# Fitting a helical minibinder to a CheW-like domain

An isoleucine on one of the target's strands offered a binder two things at once: a hydrophobic side chain to nestle against and a backbone available for hydrogen bonding. It belonged to a CheW-like domain-containing protein from unclassified Bacteroidota, paired here with a 64-residue minibinder. All structures and binding changes below were computational predictions, not laboratory observations.

Target sequence: MITEEVLQTPNSYLTFQLNNERFAIHVSKLLNIIELIPVTQVPKSPDFIKGVINLRGSILAVIELKMKLNLEASNYTKESCIVVLQVLVEGEPTDVGVIVDSVHDVIEIDEKEIQPPLNVGVKFKSEFVKGVFKFKDRFIMILDIDKIFSDKLLELY

Starting binder: NKKLKILFIQFEILIKKGNFTKEEIEKAEEYKKELAKEIEKDLSSDNFEERENFFKKLKKKFNQ

This is the structural model for those sequences.
Amino acid sequence: MITEEVLQTPNSYLTFQLNNERFAIHVSKLLNIIELIPVTQVPKSPDFIKGVINLRGSILAVIELKMKLNLEASNYTKESCIVVLQVLVEGEPTDVGVIVDSVHDVIEIDEKEIQPPLNVGVKFKSEFVKGVFKFKDRFIMILDIDKIFSDKLLELY
Amino acid sequence: NKKLKILFIQFEILIKKGNFTKEEIEKAEEYKKELAKEIEKDLSSDNFEERENFFKKLKKKFNQ
Repeated sequence: MITEEVLQTPNSYLTFQLNNERFAIHVSKLLNIIELIPVTQVPKSPDFIKGVINLRGSILAVIELKMKLNLEASNYTKESCIVVLQVLVEGEPTDVGVIVDSVHDVIEIDEKEIQPPLNVGVKFKSEFVKGVFKFKDRFIMILDIDKIFSDKLLELY
Repeated sequence: NKKLKILFIQFEILIKKGNFTKEEIEKAEEYKKELAKEIEKDLSSDNFEERENFFKKLKKKFNQ
């Protein structure tokens, strides 16, 4: 039974950018944001795994989110960041890092204002977008981060 | 300054996730306002280490 306190968790999302598109992830999935640091490649890893980093003595897998979403690659800049997430992998909480082009802000999103992806013509890897939100005069794609790292996707590598 | 922006967002995320005292939240919000002003004016931060240490204290408390 989920308590009222859990249901009162703010609908806060971190917004960030990949190429010319804006995305959001619910704050409950976020552990940290750090500067992009050199990533050590792992032999025989799937293409979407950039490699690993050592974060305070722990090894963290770093994912190229653009590849998972089938977006065009681009060069990293000094605005690039690693967003550290806790996601479910085979039902277990697992920490992963994802590279983003820049982080923007934490915003509040009213669930009633979230539209289905099909209503606004979102085409790229729409299975990983659980909704869209119009913020000012732009759309923000809300990611289903646990689905991106689901058991089915991990079995393919 | 990218370090200032990252610390600002780190405070935002942690405040939204944690059950902190009113006093802790007020101090974190004060630090966010200072960071926002410094980011807007492209200033160096005289108190970056103090604010970073406070963030680390809050994060440690949240993880317990």

The binder's first helix supplied nearly the whole starting interface. Its Ile9 and Ile13 lay against that isoleucine, target Ile33, while its Gln10 hydrogen-bonded to the same residue's backbone. Each mutant was made from the working design, meaning the best binder so far, and compared with it.

## K3R, K5Q and E12P

K3R, K5Q and E12P likely made a far looser binder than the working design, according to the prediction. In helix 1, Lys3 had grazed target Glu35, Lys5 had hydrogen-bonded to the backbone of target Val103, and Glu12 had rested on target Val106. The mutant could not be placed reliably. Proline lacks the amide hydrogen that a helix needs, making E12P a plausible but unisolated cause.

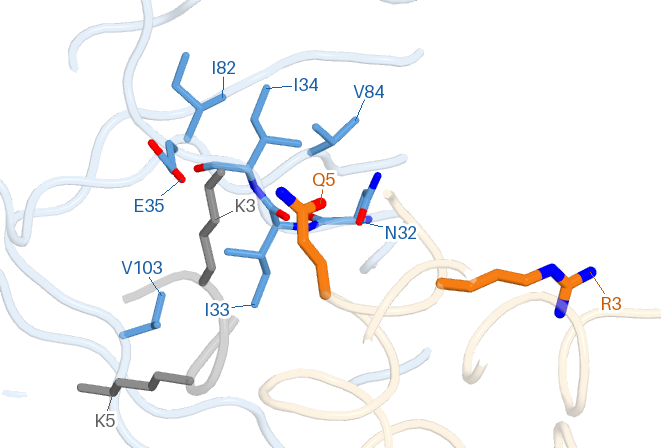
K5Q and K3R laid onto the earlier pose near target Glu35 and Val103, with old side chains gray, new ones orange and target residues blue. In every panel, a dashed line is a polar contact in that particular model; the text follows the consensus of the predictions, so the two can differ.

## Q10N, N47G and F55Y

In terms of predicted binding, Q10N, N47G and F55Y made the binder inferior to the working design. Gln10 had formed hydrogen bonds with target Asn32 and Ile33, whereas the binder's Asn47, in a loop, and Phe55, in helix 3, had no lasting contacts. Without a trustworthy pose, the shorter amide, more flexible loop and added hydroxyl could not be judged separately.

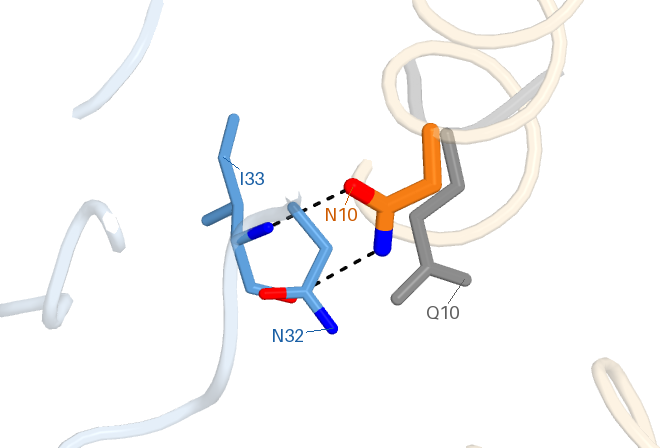
Q10N beside target Asn32 and Ile33.

## K3W and K16R

The change was K3W with K16R, and the modelled hold on the target became far looser. Binder Lys16, in helix 1, had touched target Ser12 and formed a salt bridge with target Glu108. Arginine kept that charge in a larger group, while tryptophan put a bulky ring at position 3. Either might have fitted poorly, but no dependable pose emerged.

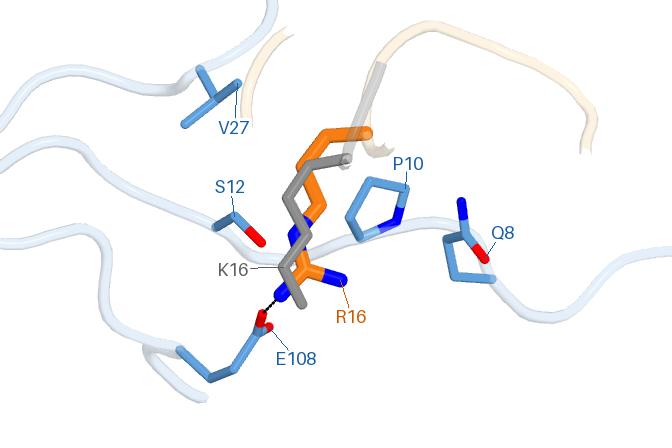
K16R near target Ser12, Val27 and Glu108.

## I6K and K59R

The mutant with I6K and K59R was predicted to bind far worse. Ile6 in helix 1 had leaned on target Glu35, and Lys59 in helix 3 had hydrogen-bonded to the backbone of target Leu31. A lysine near a glutamate might look attractive, but losing isoleucine's compact hydrophobic surface may have cost more. The mutant's placement was too uncertain to tell.

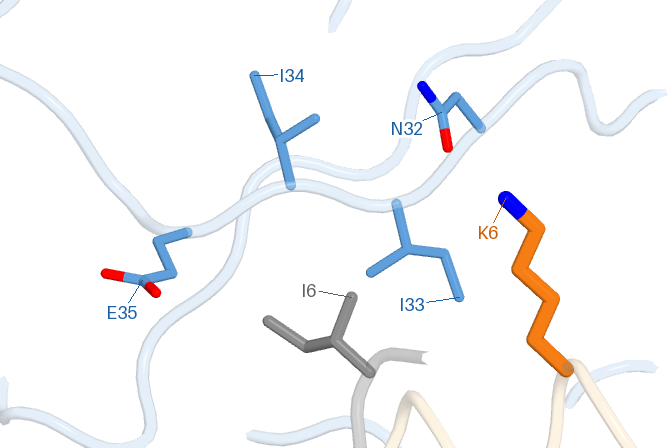
I6K laid onto the earlier pose beside target Ile33, Ile34 and Glu35.

## I13F and K16E

I13F and K16E, both in helix 1, likely made the binder far looser than the working design, as modelled. Ile13 had sat against target Leu30 and Ile33, where a phenyl ring may have been too large. Glu16 meanwhile reversed the charge that had paired with target Glu108. No convincing complex was available to separate crowding from repulsion.

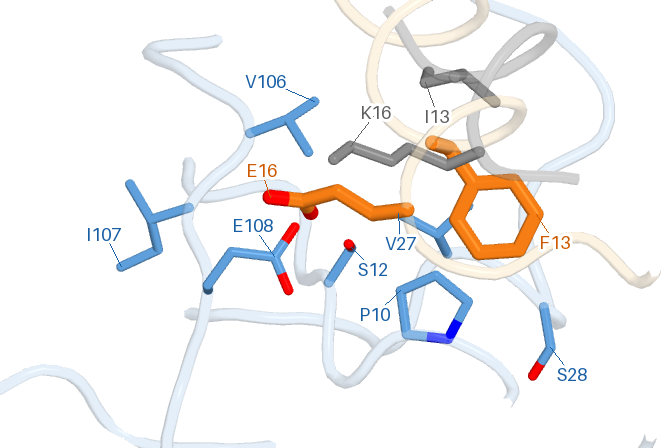
I13F and K16E laid onto the earlier pose near target Val27, Val106 and Glu108.

## Q10N and F55Y

For binding the target, Q10N and F55Y were predicted to make the binder far superior to the working design. Asn10, one carbon shorter than glutamine, gave up the hydrogen bond to target Asn32, kept the one to target Ile33's backbone, and settled against both residues. Binder Ile6 also gained contact with target Ile33, while Tyr55 only brushed target Leu31 and Asn32.

The shorter amide may have let the helix sit more snugly, though neither substitution was tried alone. This mutant differed from the second only in retaining Asn47, suggesting that glycine had been costly in that setting. It became the working design.

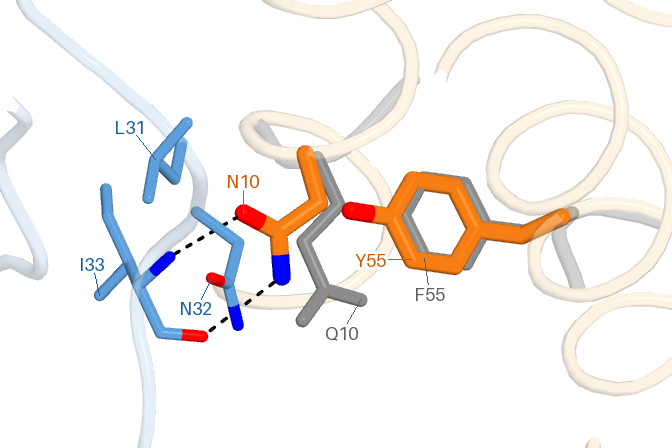
Q10N and F55Y beside target Leu31, Asn32 and Ile33.

## I6K and Y55N

The change was I6K with Y55N, and the computed hold was far looser. Binder Ile6 had been touching target Ile33 and Glu35, and Tyr55 had sat at the interface's fringe. No reliable pose remained. Both mutants carrying I6K had now fared badly, consistent with a hydrophobic preference there, although losing the ring at position 55 could also have mattered.

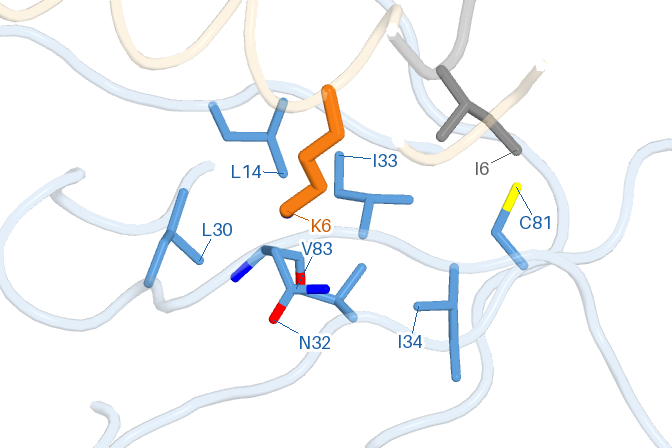
I6K laid onto the earlier pose near target Ile33, Ile34 and Cys81.

## K16L and E38A

The mutant with K16L and E38A probably bound better, by the prediction. Binder position 16 traded its contact with target Ser12 and salt bridge to target Glu108 for contact with target Val27, a natural hydrophobic partner for leucine. Elsewhere, binder Lys5 lost its packing against target Val103. Position 38, in helix 2, had no persistent contact before or after, so K16L seemed the likelier contributor, without being isolated. Both substitutions were carried forward.

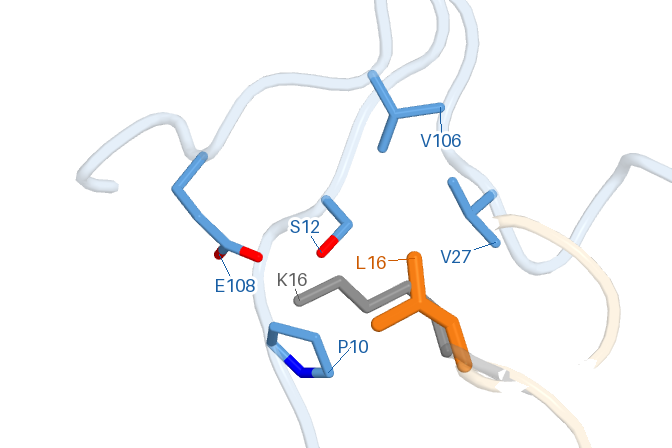
K16L among target Ser12, Val27 and Glu108.

## N10Q, L16K and E34I

N10Q, L16K and E34I were expected to make a far looser binder than the working design. The two reversions removed Asn10, which had fitted against target Asn32 and Ile33, and Leu16, which had met target Val27. Undoing those fits offered a reasonable explanation, but the pose was uncertain, and E34I, away from the interface in helix 2, might have contributed.

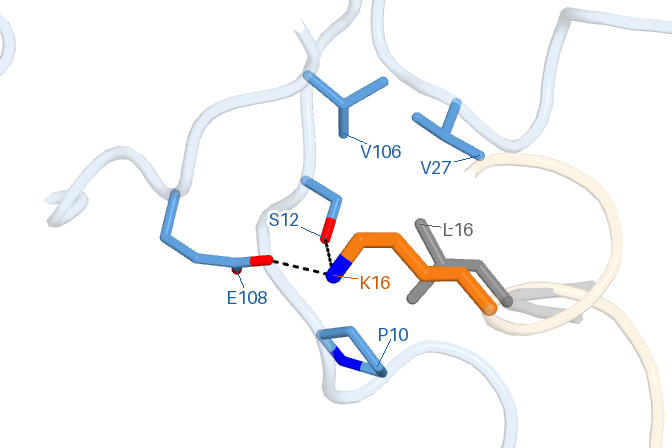
L16K near target Ser12, Val27 and Glu108.

## K5R and K17P

In modelled binding, K5R and K17P left the binder far inferior to the working design. Lys5 had engaged target Val103 and His104. Lys17 had lain along target Val27 and Ser28, hydrogen-bonding to the backbones of target Ser28 and Leu30. Proline could not donate those bonds and may have distorted helix 1. With no credible pose, arginine's share remained unknown.

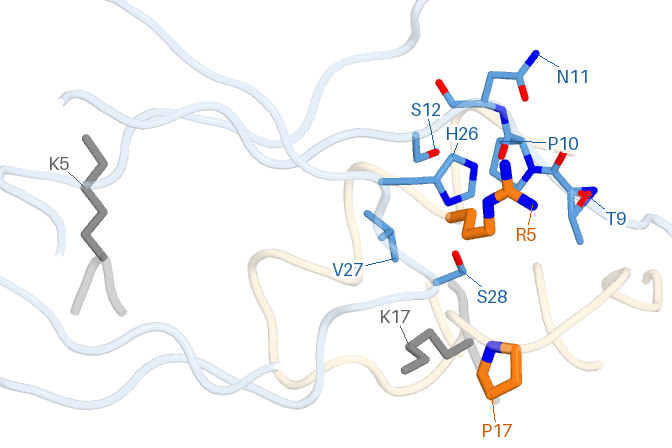
K5R and K17P laid onto the earlier pose, with target Ser12, Val27 and Ser28.

## I13M, L16F and K17R

The substitutions were I13M, L16F and K17R, and the predicted grip was far looser. The original binder residues had together covered target Val27, Ser28, Leu30 and Ile33. Each replacement kept its broad chemistry but was longer or bulkier, and the mutant found no well-defined placement. This end of helix 1 may have depended on shape as much as chemical class.

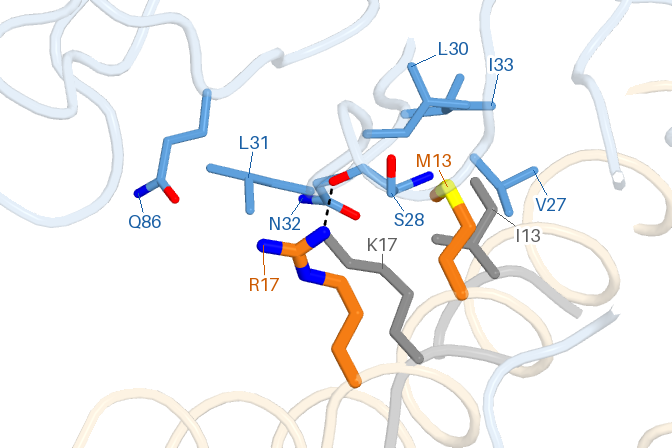
K17R and I13M near target Val27, Ser28, Leu30 and Ile33.

## I9L, R51M and K59F

The mutant with I9L, R51M and K59F was computed to bind better. Leu9, branching farther from helix 1 than isoleucine, kept contact with target Ile33 and Val103 and also reached target Asp105. In helix 3, Phe59 exchanged lysine's hydrogen bond to target Leu31's backbone for packing against target Asn32, while position 51 stayed off the interface. Broader packing plausibly helped, though the credit could not be divided. All three joined the working design.

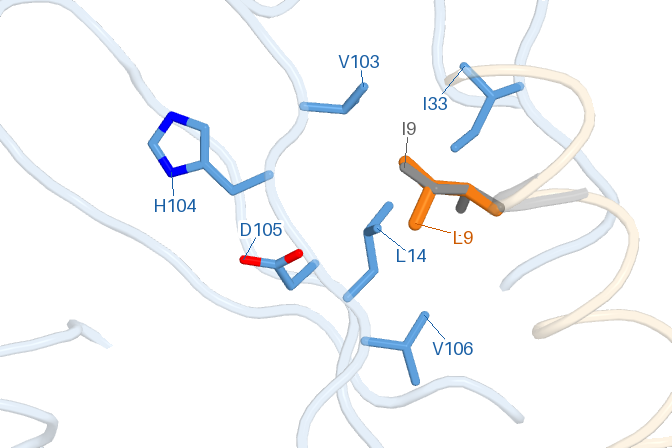
I9L beside target Ile33, Val103 and Asp105.

## L43E and N47G

L43E and N47G likely left the binder neither tighter nor looser than the working design, as predicted. Neither loop position engaged the target consistently, before or after. Gly47 was tolerated here, so its earlier cost apparently depended on the surrounding sequence. Neither substitution was kept.

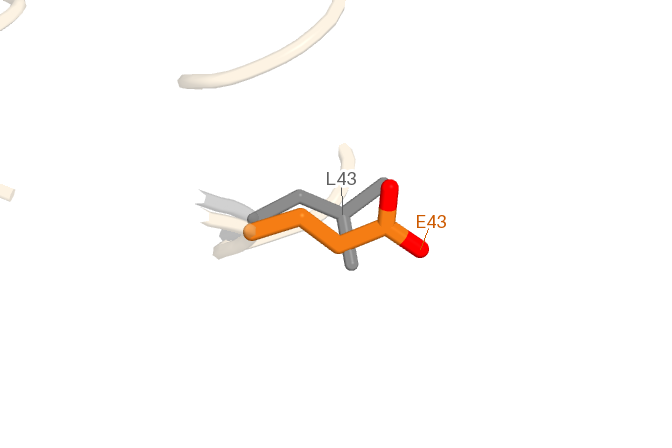
L43E, with no target residue close enough to draw.

## N1S and K56E

In predicted binding, N1S and K56E put the binder on par with the working design. Neither position had held a stable contact. Ser1 still made none, but binder Glu56, in helix 3, gained a salt bridge with target Arg56. The attraction may only have repaid the cost of stripping water from the charges. The working design stayed unchanged.

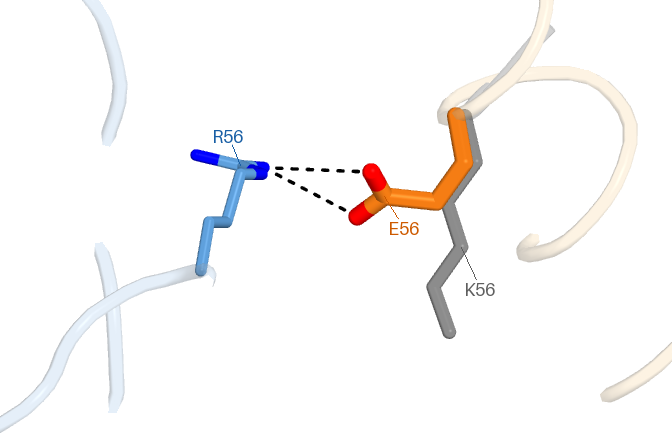
The binder's K56E beside target Arg56.

## K3R and Y55S

The change was K3R with Y55S, and the modelled hold became looser. Arg3 retained lysine's contact with target Glu35 and added a salt bridge, while binder Lys17 gained a hydrogen bond to target Ser28's backbone. However, Ser55 lost tyrosine's light touch on target Leu31 and Asn32, and binder Lys5 lost its hydrogen bond to target Val103. Those losses, or weaker internal packing without the ring, may have outweighed the gains.

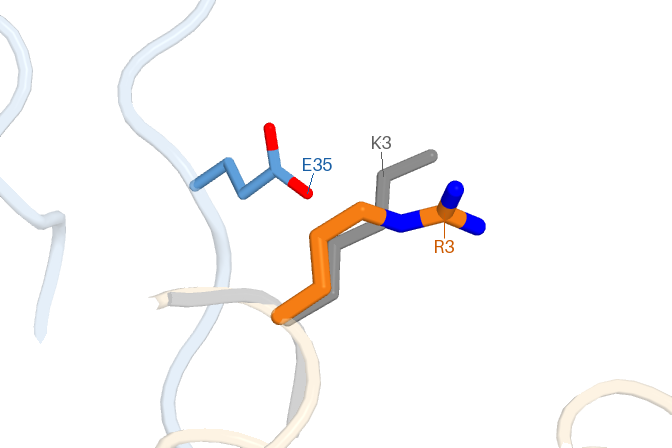
K3R beside target Glu35.

## L4N, E34I and D42G

The mutant with L4N, E34I and D42G was predicted to bind far worse. These binder positions, in helix 1, helix 2 and a loop respectively, had no regular target contacts before or after, so direct contacts did not explain the result. The binder adopted a different pose, perhaps because its own fold had been disturbed.

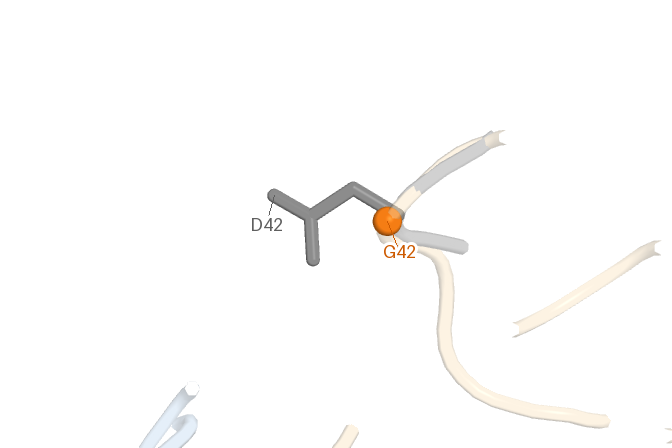
D42G with the old binder laid onto the new pose and no target residue close enough to draw.

## The design with I9L, Q10N, K16L, E38A, R51M, F55Y and K59F

The best design overall carried these seven substitutions. It was predicted to bind far better than the starting binder, and its interface was modelled with confidence.

Final binder: NKKLKILFLNFEILILKGNFTKEEIEKAEEYKKELAKAIEKDLSSDNFEEMENFYKKLFKKFNQ

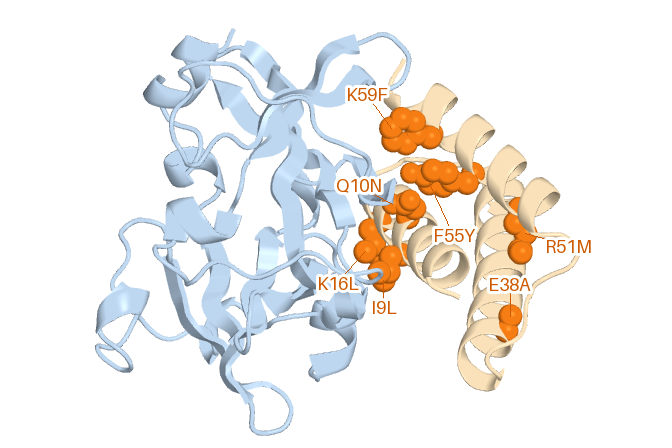
The final complex, with the target pale blue, the binder pale orange and side chains that differ from the start as orange spheres.

## What the predictions favored

The predictions favored one helix presenting aliphatic side chains: binder Ile6, Leu9 and Ile13 around target Ile33, and Leu16 against target Val27. Among them, a short amide at binder position 10 hydrogen-bonded to the target's backbone. Binder lysines at positions 2, 5 and 17 reached further stretches of that backbone, while the helix 3 aromatics Phe59 and, marginally, Tyr55 bordered target Asn32.

Judging from mutants with several substitutions apiece, the things to avoid were proline in helix 1, lysine at position 6, longer or bulkier residues around positions 13 to 17, and small polar residues at position 55. Mutants with new salt bridges brought no predicted gain, and even positions off the interface were not always safe to change.